User: The target is a WYL domain-containing protein from Clostridia, possibly one domain of it: MTGRKFEVAADFSLEDYLQNSLGIERGPQVYEVIIRFHRDQARWIKERQWHPGQVMEELPDGGLVLKMHLSGLQEVKRWVLSFGSRAEVLAPPELRREVAREAKELAALYDHI

The starting binder is a nanobody: EVQLVESGGGLVQPGGSLRLSCAASGFTFSSYGLAWFRQAPGKEREGVSGIRLSSGSTYYADSVKGRFTISSDNAKNTVYLQMNSLRPEDTAVYYCARQVVQTSLSLEEYLFAYWGKGTLVTVSS

Folding the sequences together gives this model.
Amino acid sequence: MTGRKFEVAADFSLEDYLQNSLGIERGPQVYEVIIRFHRDQARWIKERQWHPGQVMEELPDGGLVLKMHLSGLQEVKRWVLSFGSRAEVLAPPELRREVAREAKELAALYDHI
Amino acid sequence: EVQLVESGGGLVQPGGSLRLSCAASGFTFSSYGLAWFRQAPGKEREGVSGIRLSSGSTYYADSVKGRFTISSDNAKNTVYLQMNSLRPEDTAVYYCARQVVQTSLSLEEYLFAYWGKGTLVTVSS
């Protein structure tokens, strides 16, 4: 197997995805996505623009909250999961539930260790 | 620095009334949601009422609807909770909280990151 598909996934850019959502009125409903990042991740997130209309709020514990309006949830779900326990979905509820389900299933794979 | 200071708690008989105040500072007051939460001894903290300060939209937990009223005085950067027809089960420490970021108001605790120290309300004969 080539690493080519892995490299394509690593080349994913949320910013590029958002800039290509020209057909917003034809796509899924715009979602308000809110993500809390642990302080260990916060600086890397803070130093980049992920979406042109993003809002960020630094938290008292050193963490960071990122808010974006996105046309879909599948790409941001994969992105959030890539940070492991250093990212938590706060909104929308359907995305939070999907990430929670994935986390429980992942934990079950390793519980026997 | 975001600060939220509650006041107005105390001891009251069942059926009585209290008014709580939350003085807010360190942020643009009209840009966020503020909410009251409460925690009774041995219980999880629960949402009571919230207000979106930009629009004045309000929310209430079912257990307090019709008895509690949330309001704001934007000129004083202050939110109030008028508590009427108080019951022993309303006994709790009441906390003022601000949303992590401007969003549609909800009473889910994980949407709030800034908390006051709380004010104790005791409802007993």

Where do they meet?

Reply: Mainly on target strands carrying E32, I34, R36, E57, L59, V65, K67 and L90, along with loop residue P60 and helical R96. The nanobody mostly uses its CDR3 loop, numbered here sequentially rather than by an antibody scheme. The structures are computed, so every effect on binding is a prediction, not a measurement.

User: Binder Y32, in CDR1, and Y114 both hydrogen-bond to target E57; Y114 also touches P60 and the E58 backbone. What does Y32W+Y114R do?

Reply: Predicted affinity holds steady, so the start remains the current lead. Both hydrogen bonds to E57 go, but W32 rests against it and R114 keeps the other contacts, perhaps compensating.

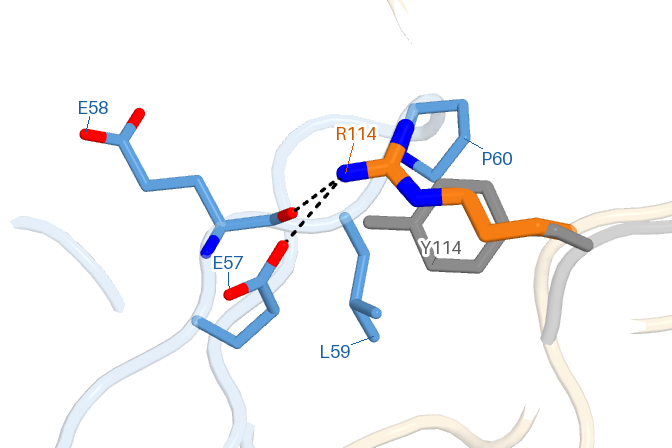
Y114R beside target E57, E58 and P60, with the old side chain gray, the new orange and target residues blue. Each close-up shows one of several predicted models, with close polar atoms joined by dashes; the text follows the consensus of the predictions, so the two can differ.

User: Binder V101 touches target I34, V65 and K67, and Q102 makes a backbone hydrogen bond with K67. What about V101N+Q102Y?

Reply: Computed binding goes up, making this the current lead. N101 hydrogen-bonds to K67 through backbone and side chain, while Y102 lies against target E32, I34 and A91. Binder V100 gains I34 and L90, though Y32 loses its E57 bond. A polar partner may suit lysine, but neither substitution is isolated.

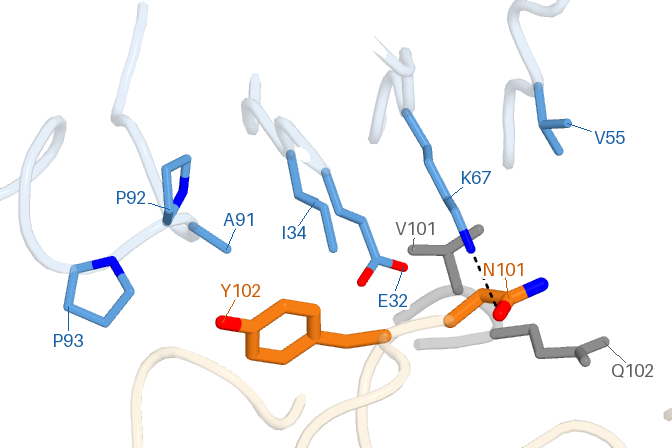
V101N+Q102Y among target E32, I34, K67 and A91.

User: Binder Y110 lies against target L90 and R96, with a backbone hydrogen bond to R36. How does Y110D fare?

Reply: Predicted affinity falls sharply, and no reliable binding arrangement emerges. Aspartate is probably too short and charged to replace a ring against leucine.

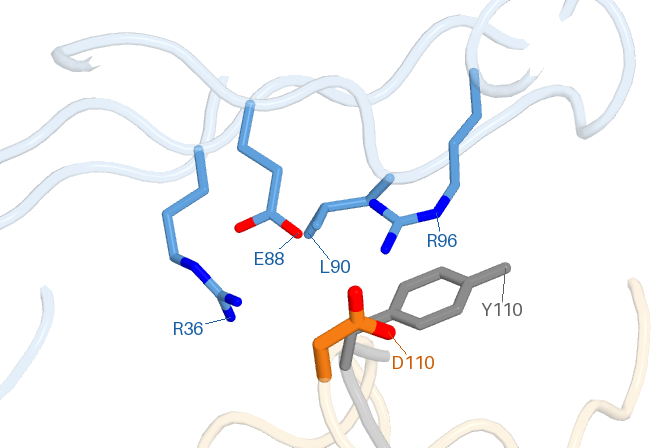
Y110D overlaid on the earlier pose, near target R36, L90 and R96.

User: Binder L111 also touches target L90. What if it changes with its neighbor, in Y110T+L111Q?

Reply: That variant is a much poorer predicted binder. T110 keeps R36 and R96 but leaves L90, whose backbone Q111 hydrogen-bonds to. Binder Y114 also loses its E57 bond. Reduced hydrophobic cover over L90 may be the cost.

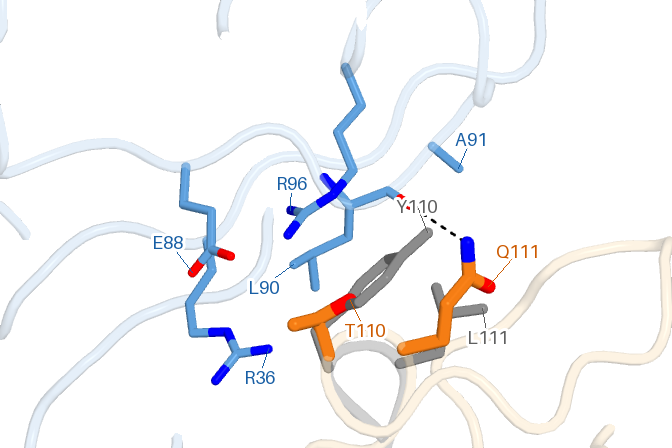
Y110T+L111Q beside target R36, L90 and R96.

User: And Y102N+Y110R, replacing the binder's rings at target I34 and L90?

Reply: By the model, it is far less likely to bind. Its placement is too uncertain to assign contacts, though losing both rings and bringing arginine near target R96 could each contribute.

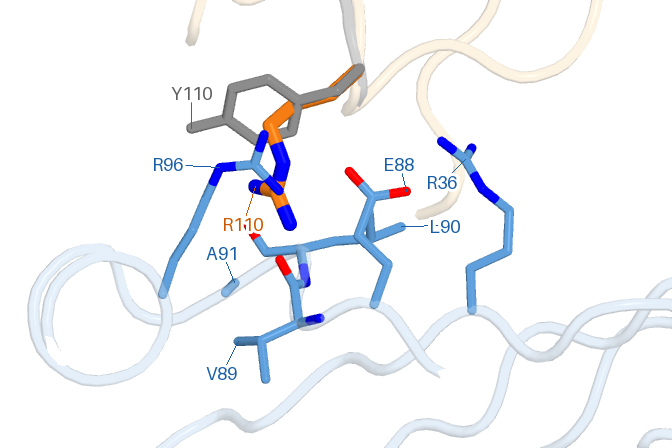
Y110R overlaid on the earlier pose, near target R36, L90 and R96.

User: Binder A113 only grazes target L59. What happens with A113Y?

Reply: Predicted affinity rises, and this becomes the current lead. Y113 settles against target R36 and L59 and hydrogen-bonds to R36. Filling that space apparently outweighs the backbone hydrogen bonds lost at binder N101 and Y110.

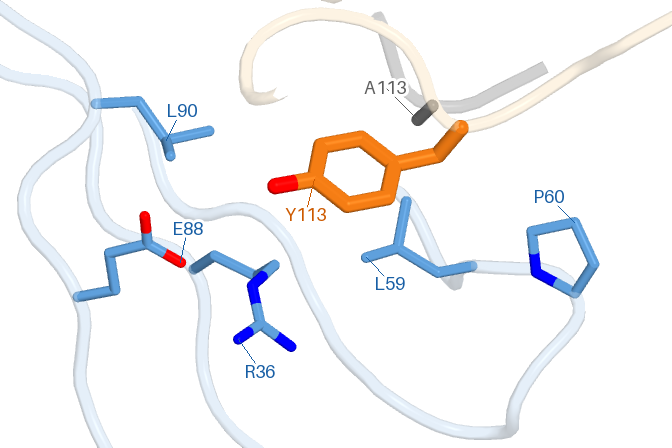
A113Y beside target R36 and L59.

User: Binder Y110 now touches just target L90 and R96. What about Y110Q?

Reply: Computed binding goes down steeply. Q110 reaches the same residues, so the contacts don't explain it; a flexible amide may fit less snugly than tyrosine.

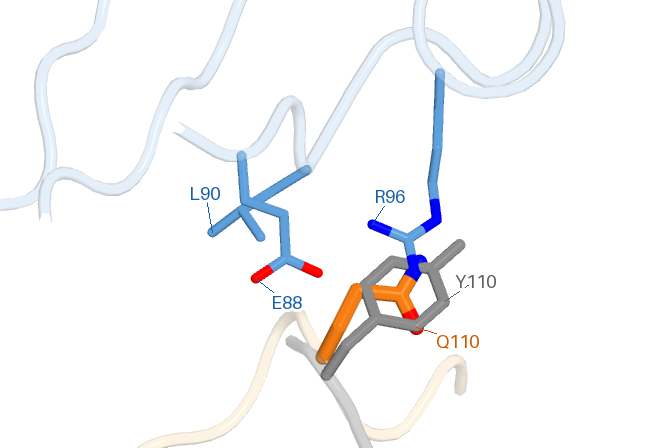
Y110Q near target E88, L90 and R96.

User: Binder Y102 touches target E32, I34 and A91; Y114 touches P60 and hydrogen-bonds to E57 and the E58 backbone. What does Y102Q+Y114F give?

Reply: A better predicted binder, which becomes the current lead. The restored Q102 touches I34, and binder V100 gains target V65. F114 gives up the hydrogen bonds and lies against E57, L59 and P60. That partly hydrophobic patch may suit phenylalanine, although credit cannot be divided between the substitutions.

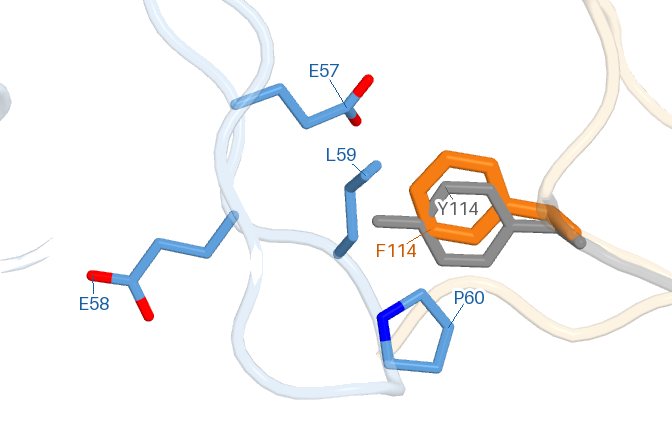
Y114F beside target E57, L59 and P60.

User: Binder V100 sits against target V65 and L90, and Y110 against L90 and R96. How about V100W+Y110G?

Reply: Predicted affinity falls a long way, leaving no dependable pose. Tryptophan may crowd the strands, while glycine removes the side chain covering L90.

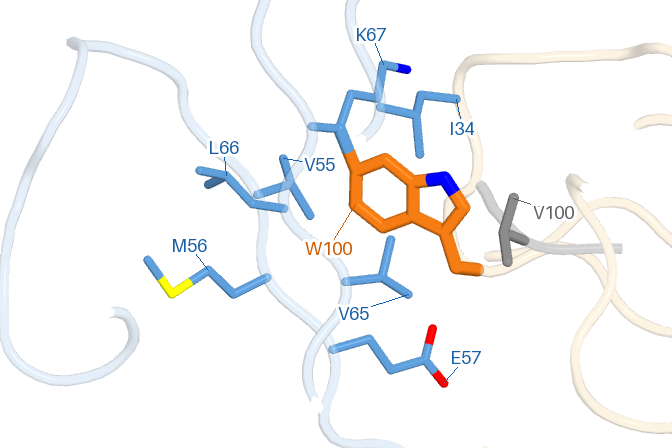
V100W among target I34, E57, V65 and K67.

User: Binder N101 hydrogen-bonds to target K67 and rests against it. What does N101D do?

Reply: Computed binding goes down heavily. Instead of pairing with K67, D101 ends up against target I34 and close to E32, where the negative charges probably repel.

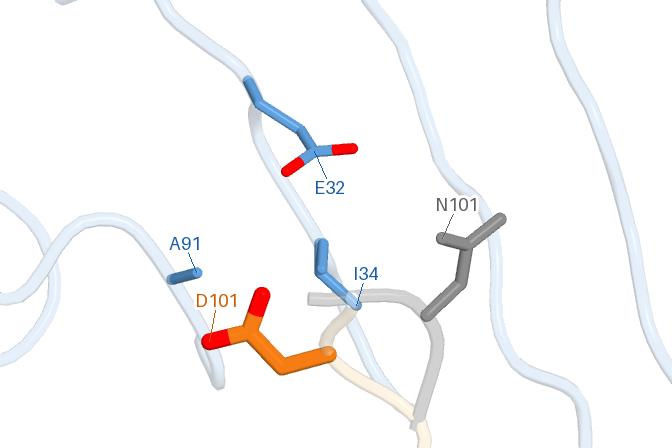
N101D near target E32 and I34, with the old binder overlaid on the new pose.

User: Binder F114 covers target E57, L59 and P60. And F114R?

Reply: This is a far poorer predicted binder. R114 forms a salt bridge with E57, hydrogen-bonds to the E58 backbone and keeps P60, but loses L59. Arginine made little difference when replacing tyrosine alongside Y32W, so the penalty may reflect packing that phenylalanine achieves in the current lead.

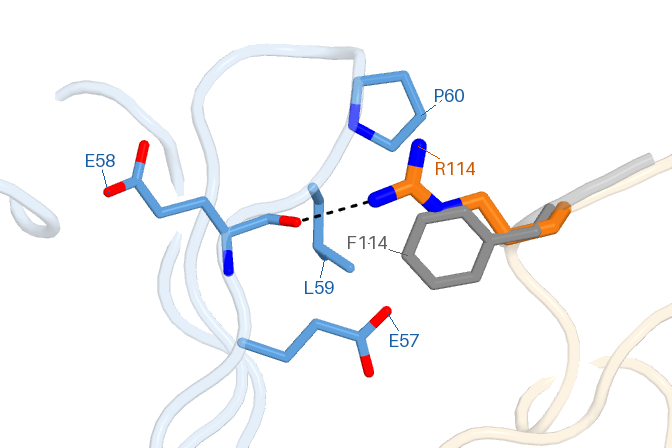
F114R beside target E57, E58, L59 and P60.

User: Binder N101 hydrogen-bonds to target K67, and Y113 to R36. What comes of N101H+Y113I?

Reply: The model makes it much less likely to bind. H101 keeps a hydrogen bond to K67 but loses the backbone bond and packing; I113 touches R36 and L59 without hydrogen bonding. Either loss could matter.

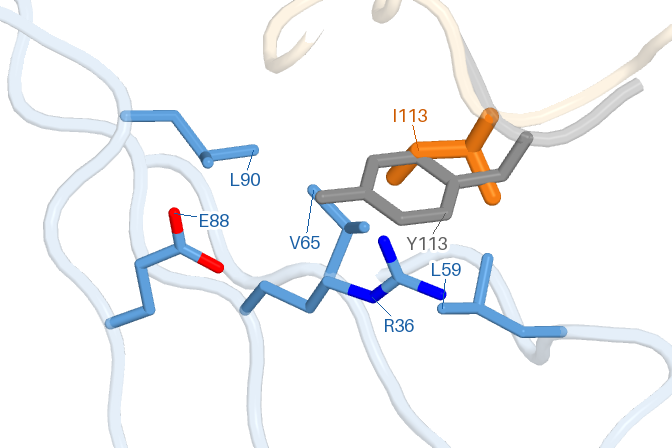
Y113I near target R36 and L59.

User: Binder Q102 leans on target I34. What about Q102R?

Reply: Computed binding is essentially unchanged, and the current lead stays. R102 still touches I34, suggesting that either long side chain can supply this contact.

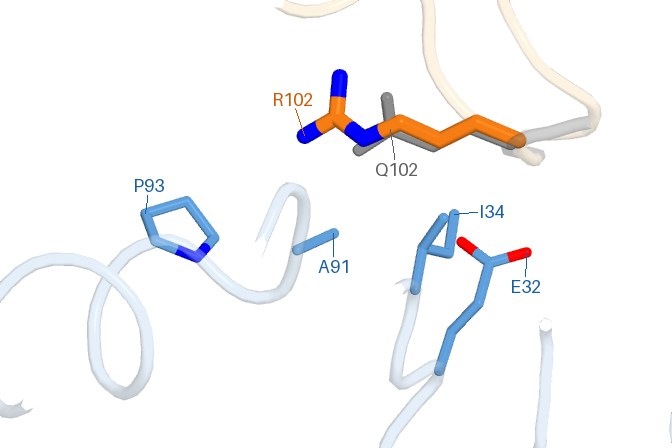
Q102R near target E32, I34 and A91.

User: How does N101L+Y110F do, changing the binder's partners for target K67 and for L90 and R96?

Reply: Predicted affinity falls greatly. F110 keeps tyrosine's contacts. L101 touches target E57, V65 and K67, with a backbone hydrogen bond to E57, and binder Q102 takes over the backbone bond to K67. This loop rearrangement or the missing tyrosine hydroxyl could be responsible.

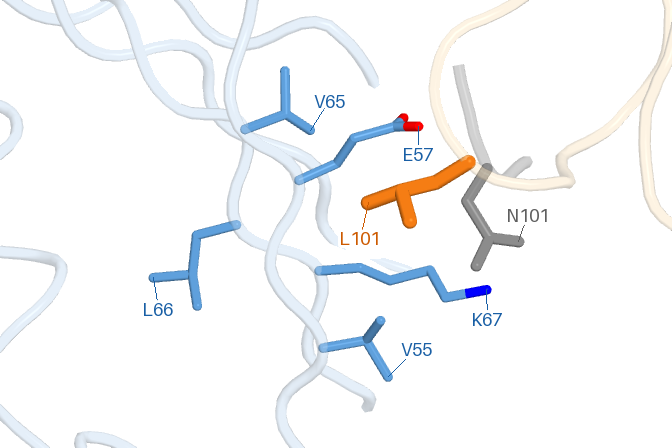
N101L among target E57, V65 and K67.

User: Binder R98 forms a salt bridge with target E57, while Y110 covers L90 and R96. What of R98N+Y110M?

Reply: It is a much poorer predicted binder, with no trustworthy placement. Removing both a charge pair and a ring plausibly costs too much, but their shares are unknown.

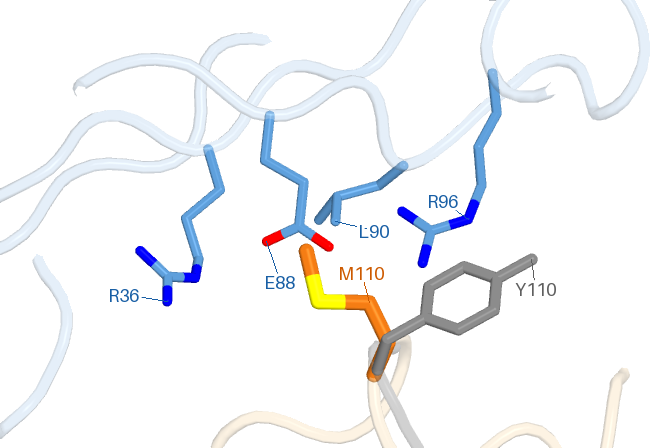
Y110M overlaid on the earlier pose, near target L90 and R96.

User: Binder T103 hydrogen-bonds to target E32 through backbone and side chain. What if it changes along with the tyrosine on L90, in T103N+Y110L?

Reply: Computed binding goes down sharply. N103 hardly reaches E32, and although L110 retains L90 and R96, binder V100 loses L90. The missing E32 bonds may compound a poorer fit at 110.

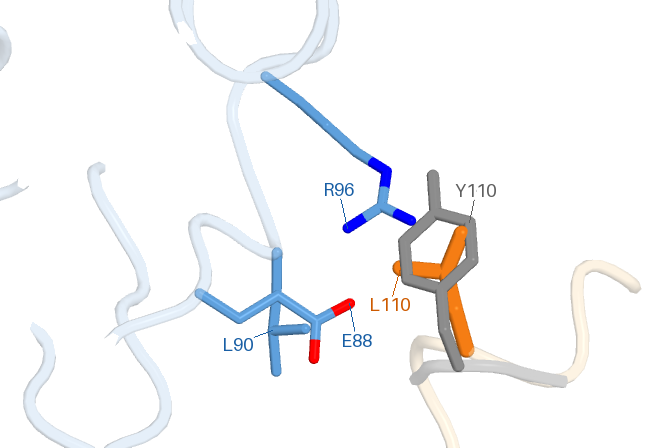
Y110L beside target E88, L90 and R96.

User: With binder V100 on target V65 and L90, and T103 bonded to E32, what does V100M+T103H do?

Reply: It is far less likely to bind, by the model. M100 leaves L90 and touches target M56, E57, V65 and K67. H103 only brushes E32, and binder N101 loses a hydrogen bond to K67. The larger side chains may displace the loop.

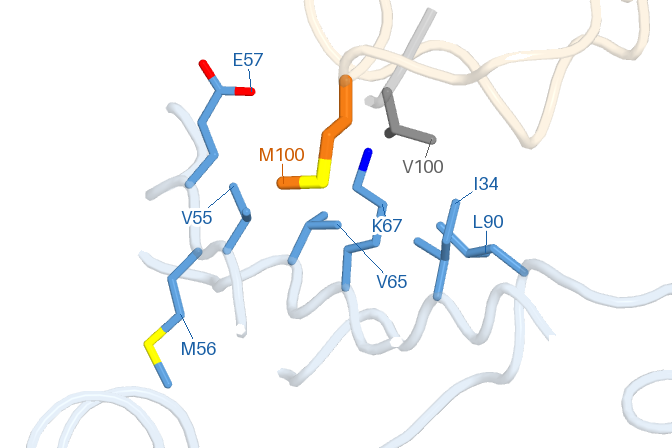
V100M among target M56, E57, V65 and K67.

User: And Y110W, exchanging the binder's ring on target L90 and R96?

Reply: Predicted affinity falls steeply. W110 touches both residues, so the contacts leave this unexplained. Being aromatic is apparently not enough.

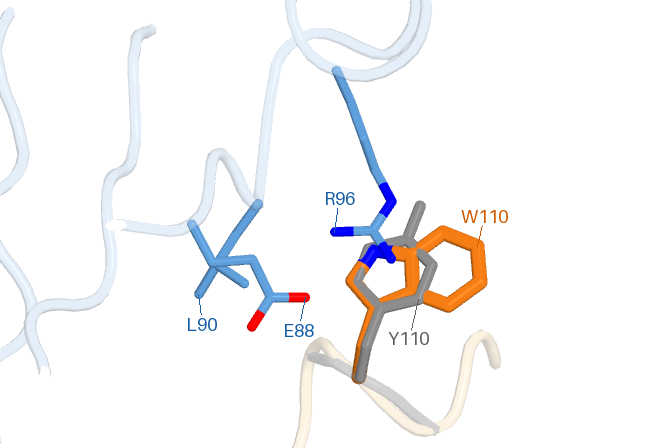
Y110W near target E88, L90 and R96.

User: Which design is best overall?

Reply: The one carrying V101N+A113Y+Y114F, a far better predicted binder than the start: EVQLVESGGGLVQPGGSLRLSCAASGFTFSSYGLAWFRQAPGKEREGVSGIRLSSGSTYYADSVKGRFTISSDNAKNTVYLQMNSLRPEDTAVYYCARQVNQTSLSLEEYLFYFWGKGTLVTVSS

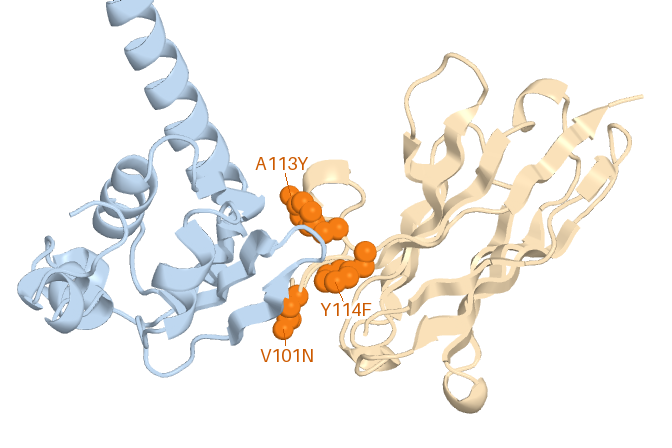
The final complex, with the target pale blue, the binder pale orange and side chains that differ from the start as orange spheres.

User: What does this target want from a binder?

Reply: The predictions favor a CDR3 that combines polar pairing with closely fitted rings. Binder R98 pairs with target E57, a neutral amide at 101 with K67, and T103 with E32. Hydrophobic V100 and L111 cover target L90. Binder Y110 lies on L90 and R96, Y113 on R36 and L59, and F114 on E57, L59 and P60. Support for binder positions 98, 100, 103 and 111 is less direct, since none changes alone, while 102 accepts glutamine or arginine.

The predictions disfavor aspartate at 101, arginine in place of F114 and, most consistently, replacing Y110: every variant that does so has much lower computed binding, even when the same target residues stay in contact.